Edits to a minibinder against a Myxococcia PBP domain protein

The target was a PBP domain-containing protein from Myxococcia, possibly a single domain of the full protein. Its site combined a helical stretch with several loops, offering nonpolar side chains alongside positively charged ones.

Target sequence: MRSTLTSIVIALCLMFPGASAYADGKRLVVVVGKGAGVTNLSRADLRRCFTGESVSAGGRTLIPFNASPSSPDRIGFDRAVLGMSPDEVGRYWVDRKIRGQSGAPRSLPSPAHIAKVAAKFPGAIGYLPADQLTADVQAVSVDGIAYTDPRYDIASQ

Starting binder, 65 residues: NLSERILRRMANEITNILEEHLRKKKAAKEKGDDGEDGDEDDEEFDRVLEREFRYLMREYRRQNQ

Backbone model:
């Protein structure tokens, strides 16, 4: 009679990771007025525009407006587009002021104000959470990537 | 560039006026005056924006004749 070792058979069901693996902030859509004729910008031009350089698109100089200082939208945009933390952004603009150069883009107090200014002010460009888009603004793709694309990487903190 | 310089001035002026408007409203609220609801704030912002934008566009066009 053959002796048999007891084999332990453990059937583990594979557990899927939880759906919350990417609990990121809201996507930030770059917006202009519907009449601006701007549907896409390069990442480089977007960065230049928000760092005090002159950028033209749609036959007009772009005039940037920021989200409120210390807001999640401002921090997220500055990190993703400028590559800067809040402290780095602060130093950047102080250094430009010392050199007699342009100051930071003006800040608006809410996404609703950004949408209103973008819709009416000639050449205005801003950013706001995707769920706060209005009919009066045009979403601008970045390097041809629309905010609805899974590759889109500009989000609030 | 004259056009860009004027537009940047306009952006500063509109934002300064909005900031002053919001500061006055916050100060009135702190004195116990009841503020109107958020819809009235949106309407006042729209009115301020339209007025100042129209004024500055007229000045821009006059300077570039």
């Amino acid at each position: 009679m053959r002796s048999t070792l007891t084999s332990i058979v453990i059937a583990l069901c594979l557990m899927f990771p939880g759906a919350s693996a990417y609990a990121d902030g809201k996507r930030l859509v770059v917006v202009v007025g519907k009449g601006a004729g701007v549907t896409n910008l390069s990442r480089a031009d977007l960065r230049r525009c928000f760092t005090g350089e002159s950028v033209s698109a749609g036959g007009r100089t772009l005039i940037p407006f920021n989200a409120s200082p210390s807001s999640p939208d401002r921090i997220g945009f500055d990190r993703a587009v400028l590559g800067m933390s809040p402290d780095e952004v602060g130093r950047y603009w102080v250094d430009r002021k010392i050199r007699g150069q342009s100051g930071a883009p003006r800040s608006l107090p809410s996404p609703a104000h950004i949408a209103k200014v973008a819709a009416k002010f000639p050449g205005a460009i801003g950013y706001l959470p995707a769920d706060q888009l209005t009919a009066d603004v045009q979403a601008v793709s970045v390097d041809g990537i629309a905010y609805t694309d899974p590759r889109y990487d500009i989000a609030s903190q | 560039n004259l056009s860009e310089r004027i537009l940047r001035r306009m952006a500063n002026e509109i934002t300064n006026i909005l900031e002053e408007h919001l500061r006055k409203k916050k100060a009135a609220k702190e004195k116990g005056d009841d503020g109107e609801d958020g819809d009235e704030d949106d309407e006042e912002f729209d009115r301020v924006l339209e007025r100042e934008f129209r004024y500055l566009m007229r000045e821009y066009r006059r300077q570039n004749q």

The binder met this site with two helices. The first ran past target Ser54, Thr61, Ile63, Phe65, Arg106 and Pro109, the second faced target His113, Lys116, Val117 and Lys120, and both reached target Phe121 and Pro122. All structures and binding outcomes here came from computational prediction, and none was measured in an experiment.

Every edit was made in the binder. Each mutant was built from the best design so far, called the baseline, and compared with it.

Mutant 1. M10Y was predicted to be very harmful. Binder Met10, in the first helix, had rested against target Phe121, but the mutant could not be placed reliably on the target. A rigid ring with a polar tip may have fitted poorly where flexible methionine could adapt. The starting design remained the baseline.

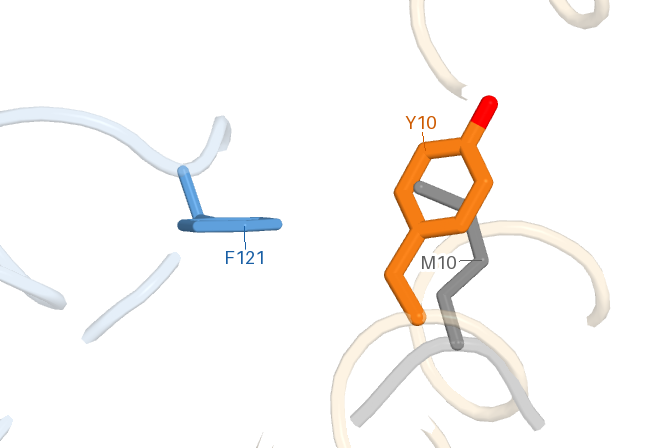
M10Y beside target Phe121, with the old side chain in gray, the new one in orange and the target in blue, as in all close-ups. Only one of the repeated predictions is pictured each time, with dashes for its possible hydrogen bonds; the discussion ignores those that don't recur across predictions.

Mutant 2. With I14V and E50R together, predicted binding was much weaker. Binder Ile14 had touched target Phe121, and Glu50, in the second helix, had formed a salt bridge with target Lys120. The mutant's placement was uncertain. Valine offers less nonpolar surface and arginine could repel the lysine, but their effects could not be separated. Neither was kept.

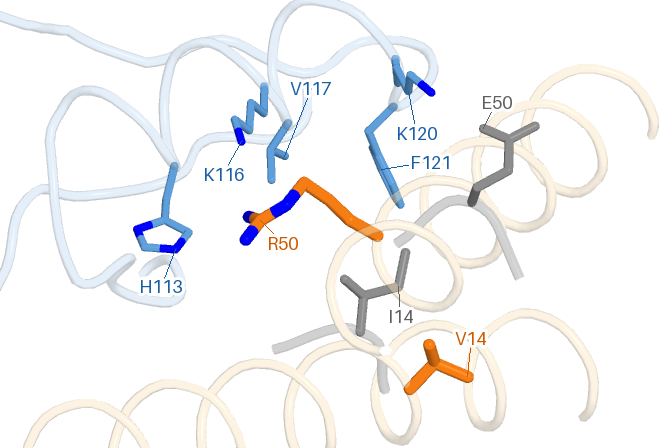
I14V and E50R, laid onto the earlier design's pose, with target His113, Lys116, Val117, Lys120 and Phe121.

Mutant 3. N16H with D46E came out far behind in the prediction. Binder Asn16 had hydrogen-bonded to target Arg106, while Asp46 had lain against target Lys116 in a salt bridge. No dependable model of the new complex emerged. Either the histidine ring or the longer acid might have disturbed its pairing, and both were dropped.

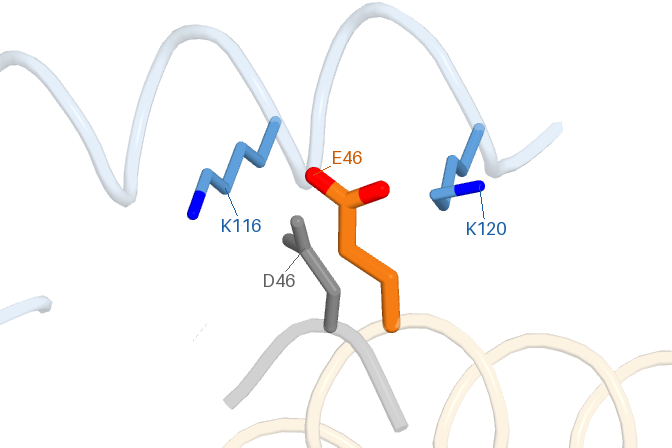
D46E with target Lys116 and Lys120.

Mutant 4. N16Y alone was predicted to be deleterious. It replaced the small amide that had bonded to target Arg106 with a large aromatic ring, and the binder's position became uncertain. Tyrosine can stack against arginine, but it may have been too bulky here. The baseline stood.

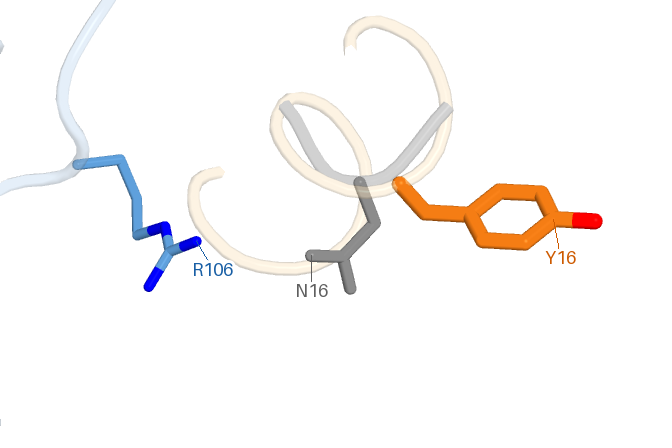
N16Y with target Arg106.

Mutant 5. The pair N16E and M57F was predicted to destabilize the complex severely. Binder Asn16 had bonded to target Arg106, and Met57, in the second helix, had only grazed target Pro122. Glutamate's charge should suit arginine, so its length or the new phenylalanine may have been the difficulty. Without a trustworthy structure the cause stayed open, and the pair was discarded.

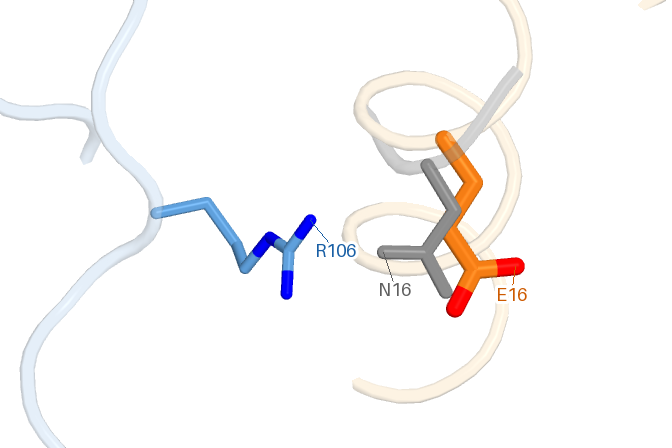
N16E with target Arg106.

Mutant 6. N16D made predicted binding stronger. The hydrogen bond from binder position 16 to target Arg106 became a salt bridge. Aspartate has nearly the shape of asparagine, so it probably added charge attraction without demanding more room, unlike the larger residues tried there. This mutant became the baseline.

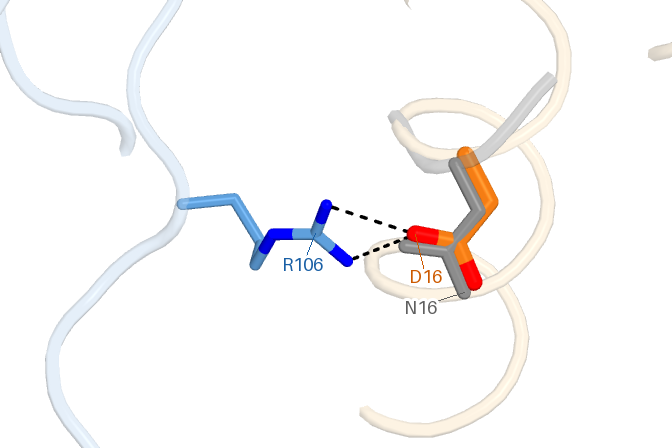
N16D with target Arg106.

Mutant 7. F45Y was predicted to be strongly deleterious. Binder Phe45, in the second helix, had leaned on target His113 and Lys116. Adding just a hydroxyl left the complex without a well-defined arrangement, a result those contacts did not explain. The baseline kept phenylalanine.

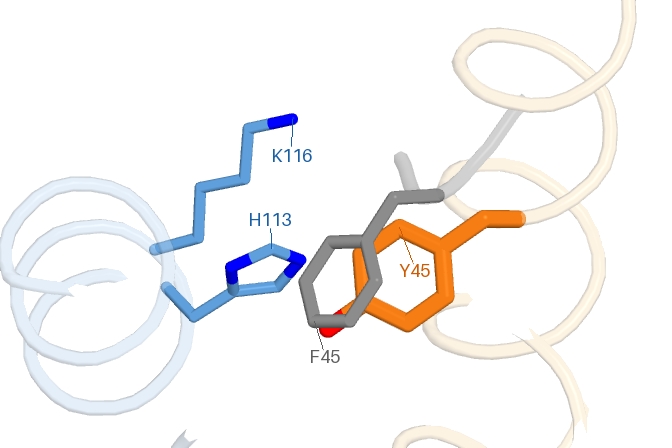
F45Y with target His113 and Lys116.

Mutant 8. Predicted binding was far weaker after E4D. Binder Glu4, near the start of the first helix, had hydrogen-bonded to target Ser54 and lain along Thr61. The mutant's docking was unreliable. Since the charge was unchanged, the shorter side chain may simply have fallen short of the serine. Glu4 stayed.

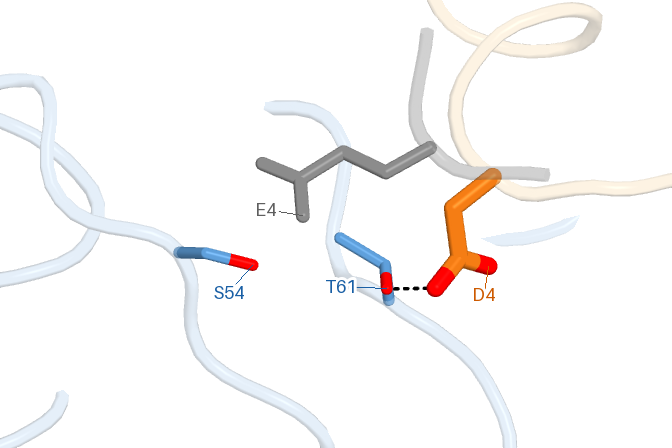
E4D with target Ser54 and Thr61.

Mutant 9. L49W was predicted to be neutral. In the baseline, binder Leu49 in the second helix touched target Lys116 and Val117; tryptophan kept Val117 but exchanged Lys116 for Leu108. Binder Asn12 gained a hydrogen bond to target Arg106 and Met57 settled against Pro122, while binder Ile14 lost target Phe121 and Phe45 lost Lys116. Gains and losses apparently balanced, and the baseline was unchanged.

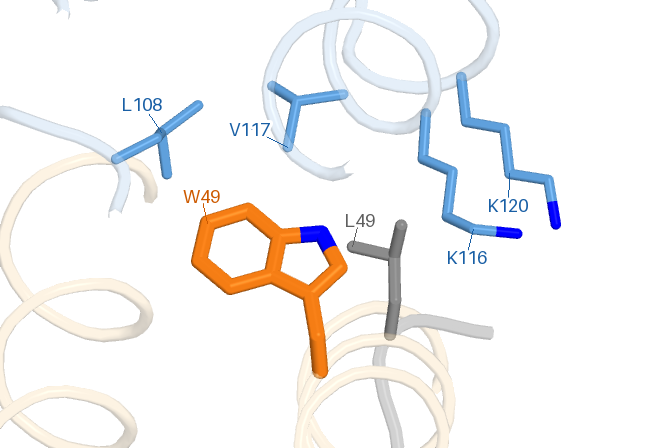
L49W with target Leu108, Lys116, Val117 and Lys120.

Mutant 10. T15D came out far behind in the prediction. Binder Thr15 had sat against target Arg106, and the aspartate mutant gave no credible arrangement. An acid had helped at neighboring position 16, but position 15 lay near target Phe65 as well, where partly burying a charge could be costly. The edit was dropped.

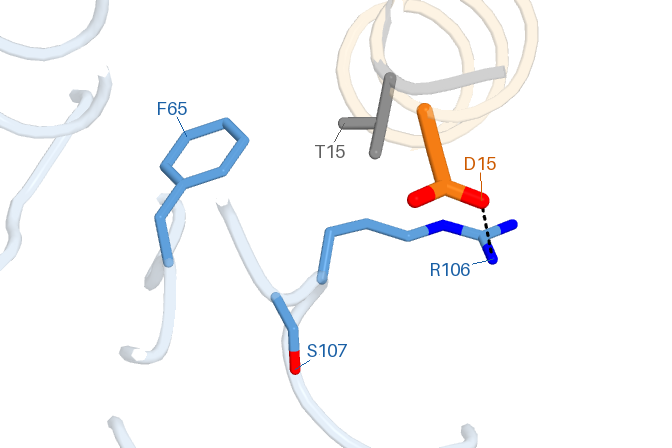
T15D with target Phe65, Arg106 and Ser107.

Mutant 11. F53W was predicted to be harmful. Binder Phe53, in the second helix, had touched target Phe121 and Pro122. Tryptophan kept those and reached Lys120, but binder Leu7 lost target Pro122. The larger ring may have crowded the area where both helices met the target. The baseline was retained.

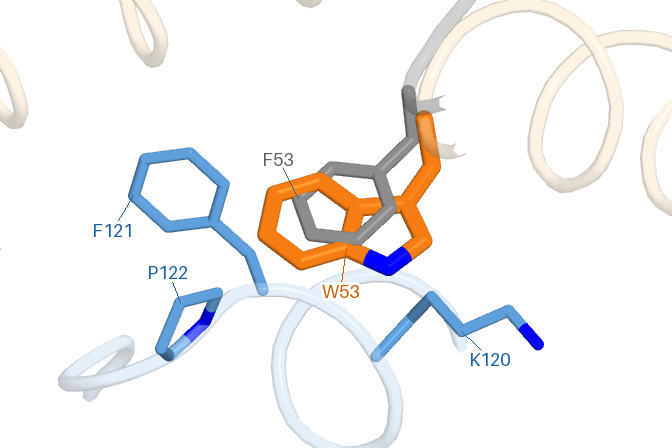
F53W with target Lys120, Phe121 and Pro122.

Mutant 12. E4R was predicted to destabilize the complex greatly. Binder Arg4 lay against target Ser54 and Thr61 and hydrogen-bonded to the backbone of Gly52, but the glutamate's bond to Ser54 was gone, and binder Leu7 lost target Pro122. Together with E4D, this suggested that the position needed both glutamate's reach and its ability to accept a hydrogen bond. Glu4 again stayed.

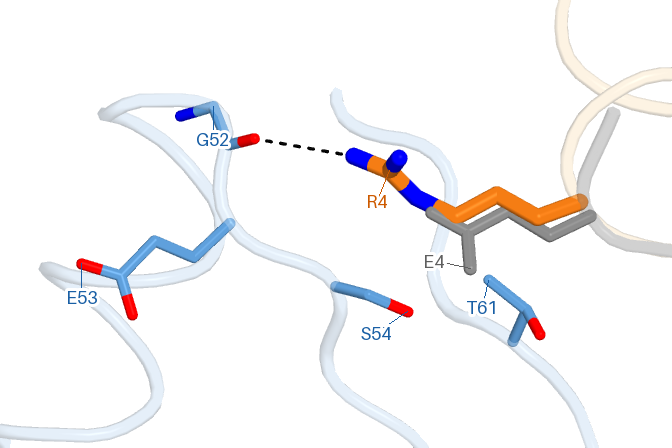
E4R with target Gly52, Glu53, Ser54 and Thr61.

Mutant 13. I14L was predicted to be beneficial. Binder Leu14 touched target Phe121 just as isoleucine had, and binder Leu7 lost target Pro122, so the contacts did not explain the gain. Leucine branches farther from the backbone and favors helices more, either of which might have helped. The edit entered the baseline.

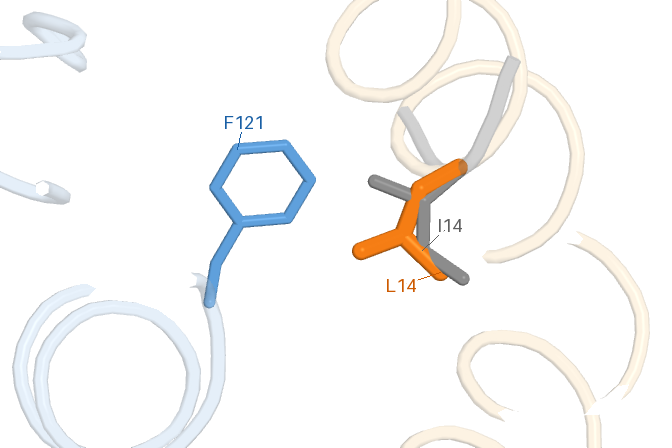
I14L with target Phe121.

Mutant 14. T15V with F53V came out ahead in the prediction. Binder Val15 kept threonine's contact with target Arg106 and added Phe65, plausibly because a methyl suited that ring better than a hydroxyl. Binder Val53 kept target Phe121 and traded Pro122 for Lys120. Binder Met57 now met Pro122, while Leu7 lost a baseline contact with Phe121. Neither edit was tested alone, and both were carried forward.

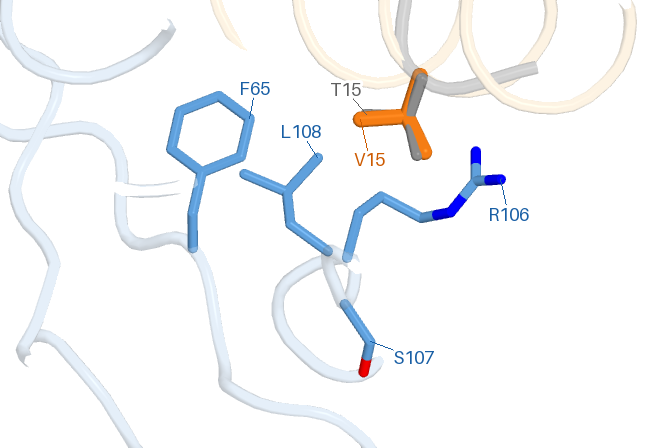
T15V with target Phe65, Arg106, Ser107 and Leu108.

Mutant 15. Combining E30A, E36S and F45Y gave stronger predicted binding. Binder positions 30, in the first helix, and 36, in a loop, had no lasting target contact before or after. Tyr45 touched target His113 and Lys116 as phenylalanine had, and binder Leu22 lost a baseline contact with His113. These contacts did not account for the gain. F45Y alone had fared very poorly on an earlier baseline, so its effect may have depended on the two removed acids or the intervening edits. All three joined the baseline.

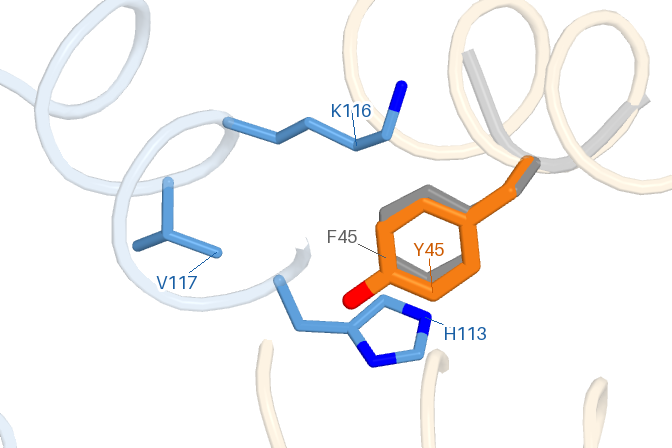
F45Y with target His113, Lys116 and Val117.

Mutant 16. L14V with V15I was predicted to be highly deleterious. Binder Leu14 had touched target Phe121, and Val15 had touched target Phe65 and Arg106; the mutant could not be positioned with confidence. Both mutants carrying Val14 had now fared badly, hinting that it was too small, but each carried another edit, and Ile15 might have caused crowding. The baseline stood.

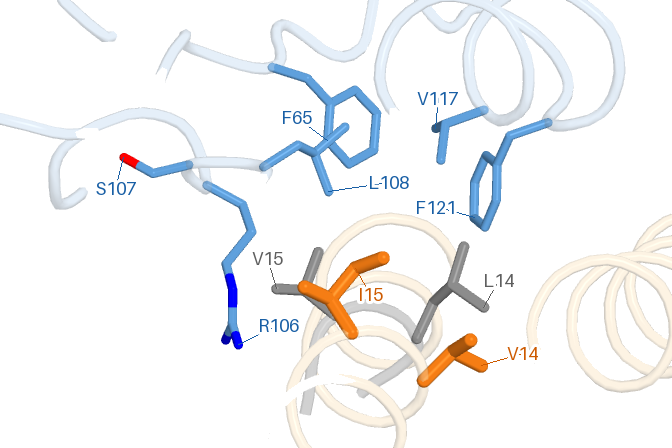
L14V and V15I with target Phe65, Arg106, Ser107, Leu108, Val117 and Phe121.

Mutant 17. E50A was predicted to be harmless, leaving binding about the same. Binder Ala50 still touched target Lys120 but could not form the glutamate's salt bridge. That bridge apparently contributed little overall, as often happens when water competes for the charges. The baseline kept Glu50.

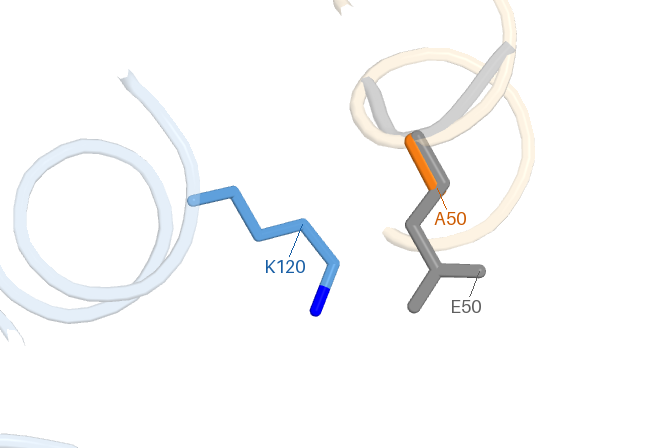
E50A with target Lys120.

The best design was mutant 15, which carried I14L, T15V, N16D, E30A, E36S, F45Y and F53V. Its predicted binding was far stronger than that of the starting design, and its interface was modelled with confidence.

Final binder: NLSERILRRMANELVDILEEHLRKKKAAKAKGDDGSDGDEDDEEYDRVLEREVRYLMREYRRQNQ

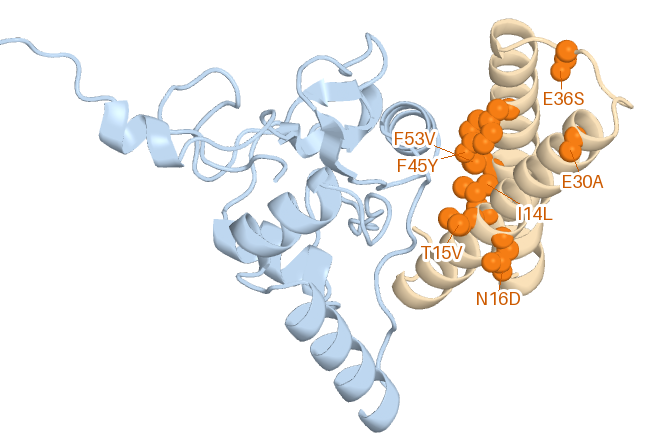
The whole final complex, with the target in pale blue, the binder in pale orange and side chains that differ from the start as orange spheres.

For this target, the predictions favored a nonpolar face on the binder's first helix: Met10, Ala11 and Leu14 against target Phe121, Ala11 and Val15 against Phe65, and Leu7 against Ile63. Polar groups flanked it. Binder Glu4 bonded to target Ser54, while target Arg106 formed salt bridges with binder Asp16 and Glu19 and a backbone hydrogen bond with Asn12. The clearest single gains came from the short acid at position 16 and leucine at 14.

On the second helix, the favored design set an aromatic ring at position 45 against target His113 and Lys116, Asp46 against Lys116, Leu49 against Lys116, Val117 and Lys120, and Met57 against Pro122. Position 49 also tolerated tryptophan, and position 50 did not need its charge.

The predictions disfavored tyrosine at binder positions 10 and 16, tryptophan at 53, aspartate at 15, and shortening Glu4 or reversing its charge. Val14 remained suspect, and Tyr45 was favored only in the company of other edits. Overall, they favored closely fitting nonpolar side chains around the target's two phenylalanines, with acids of suitable length at the edges.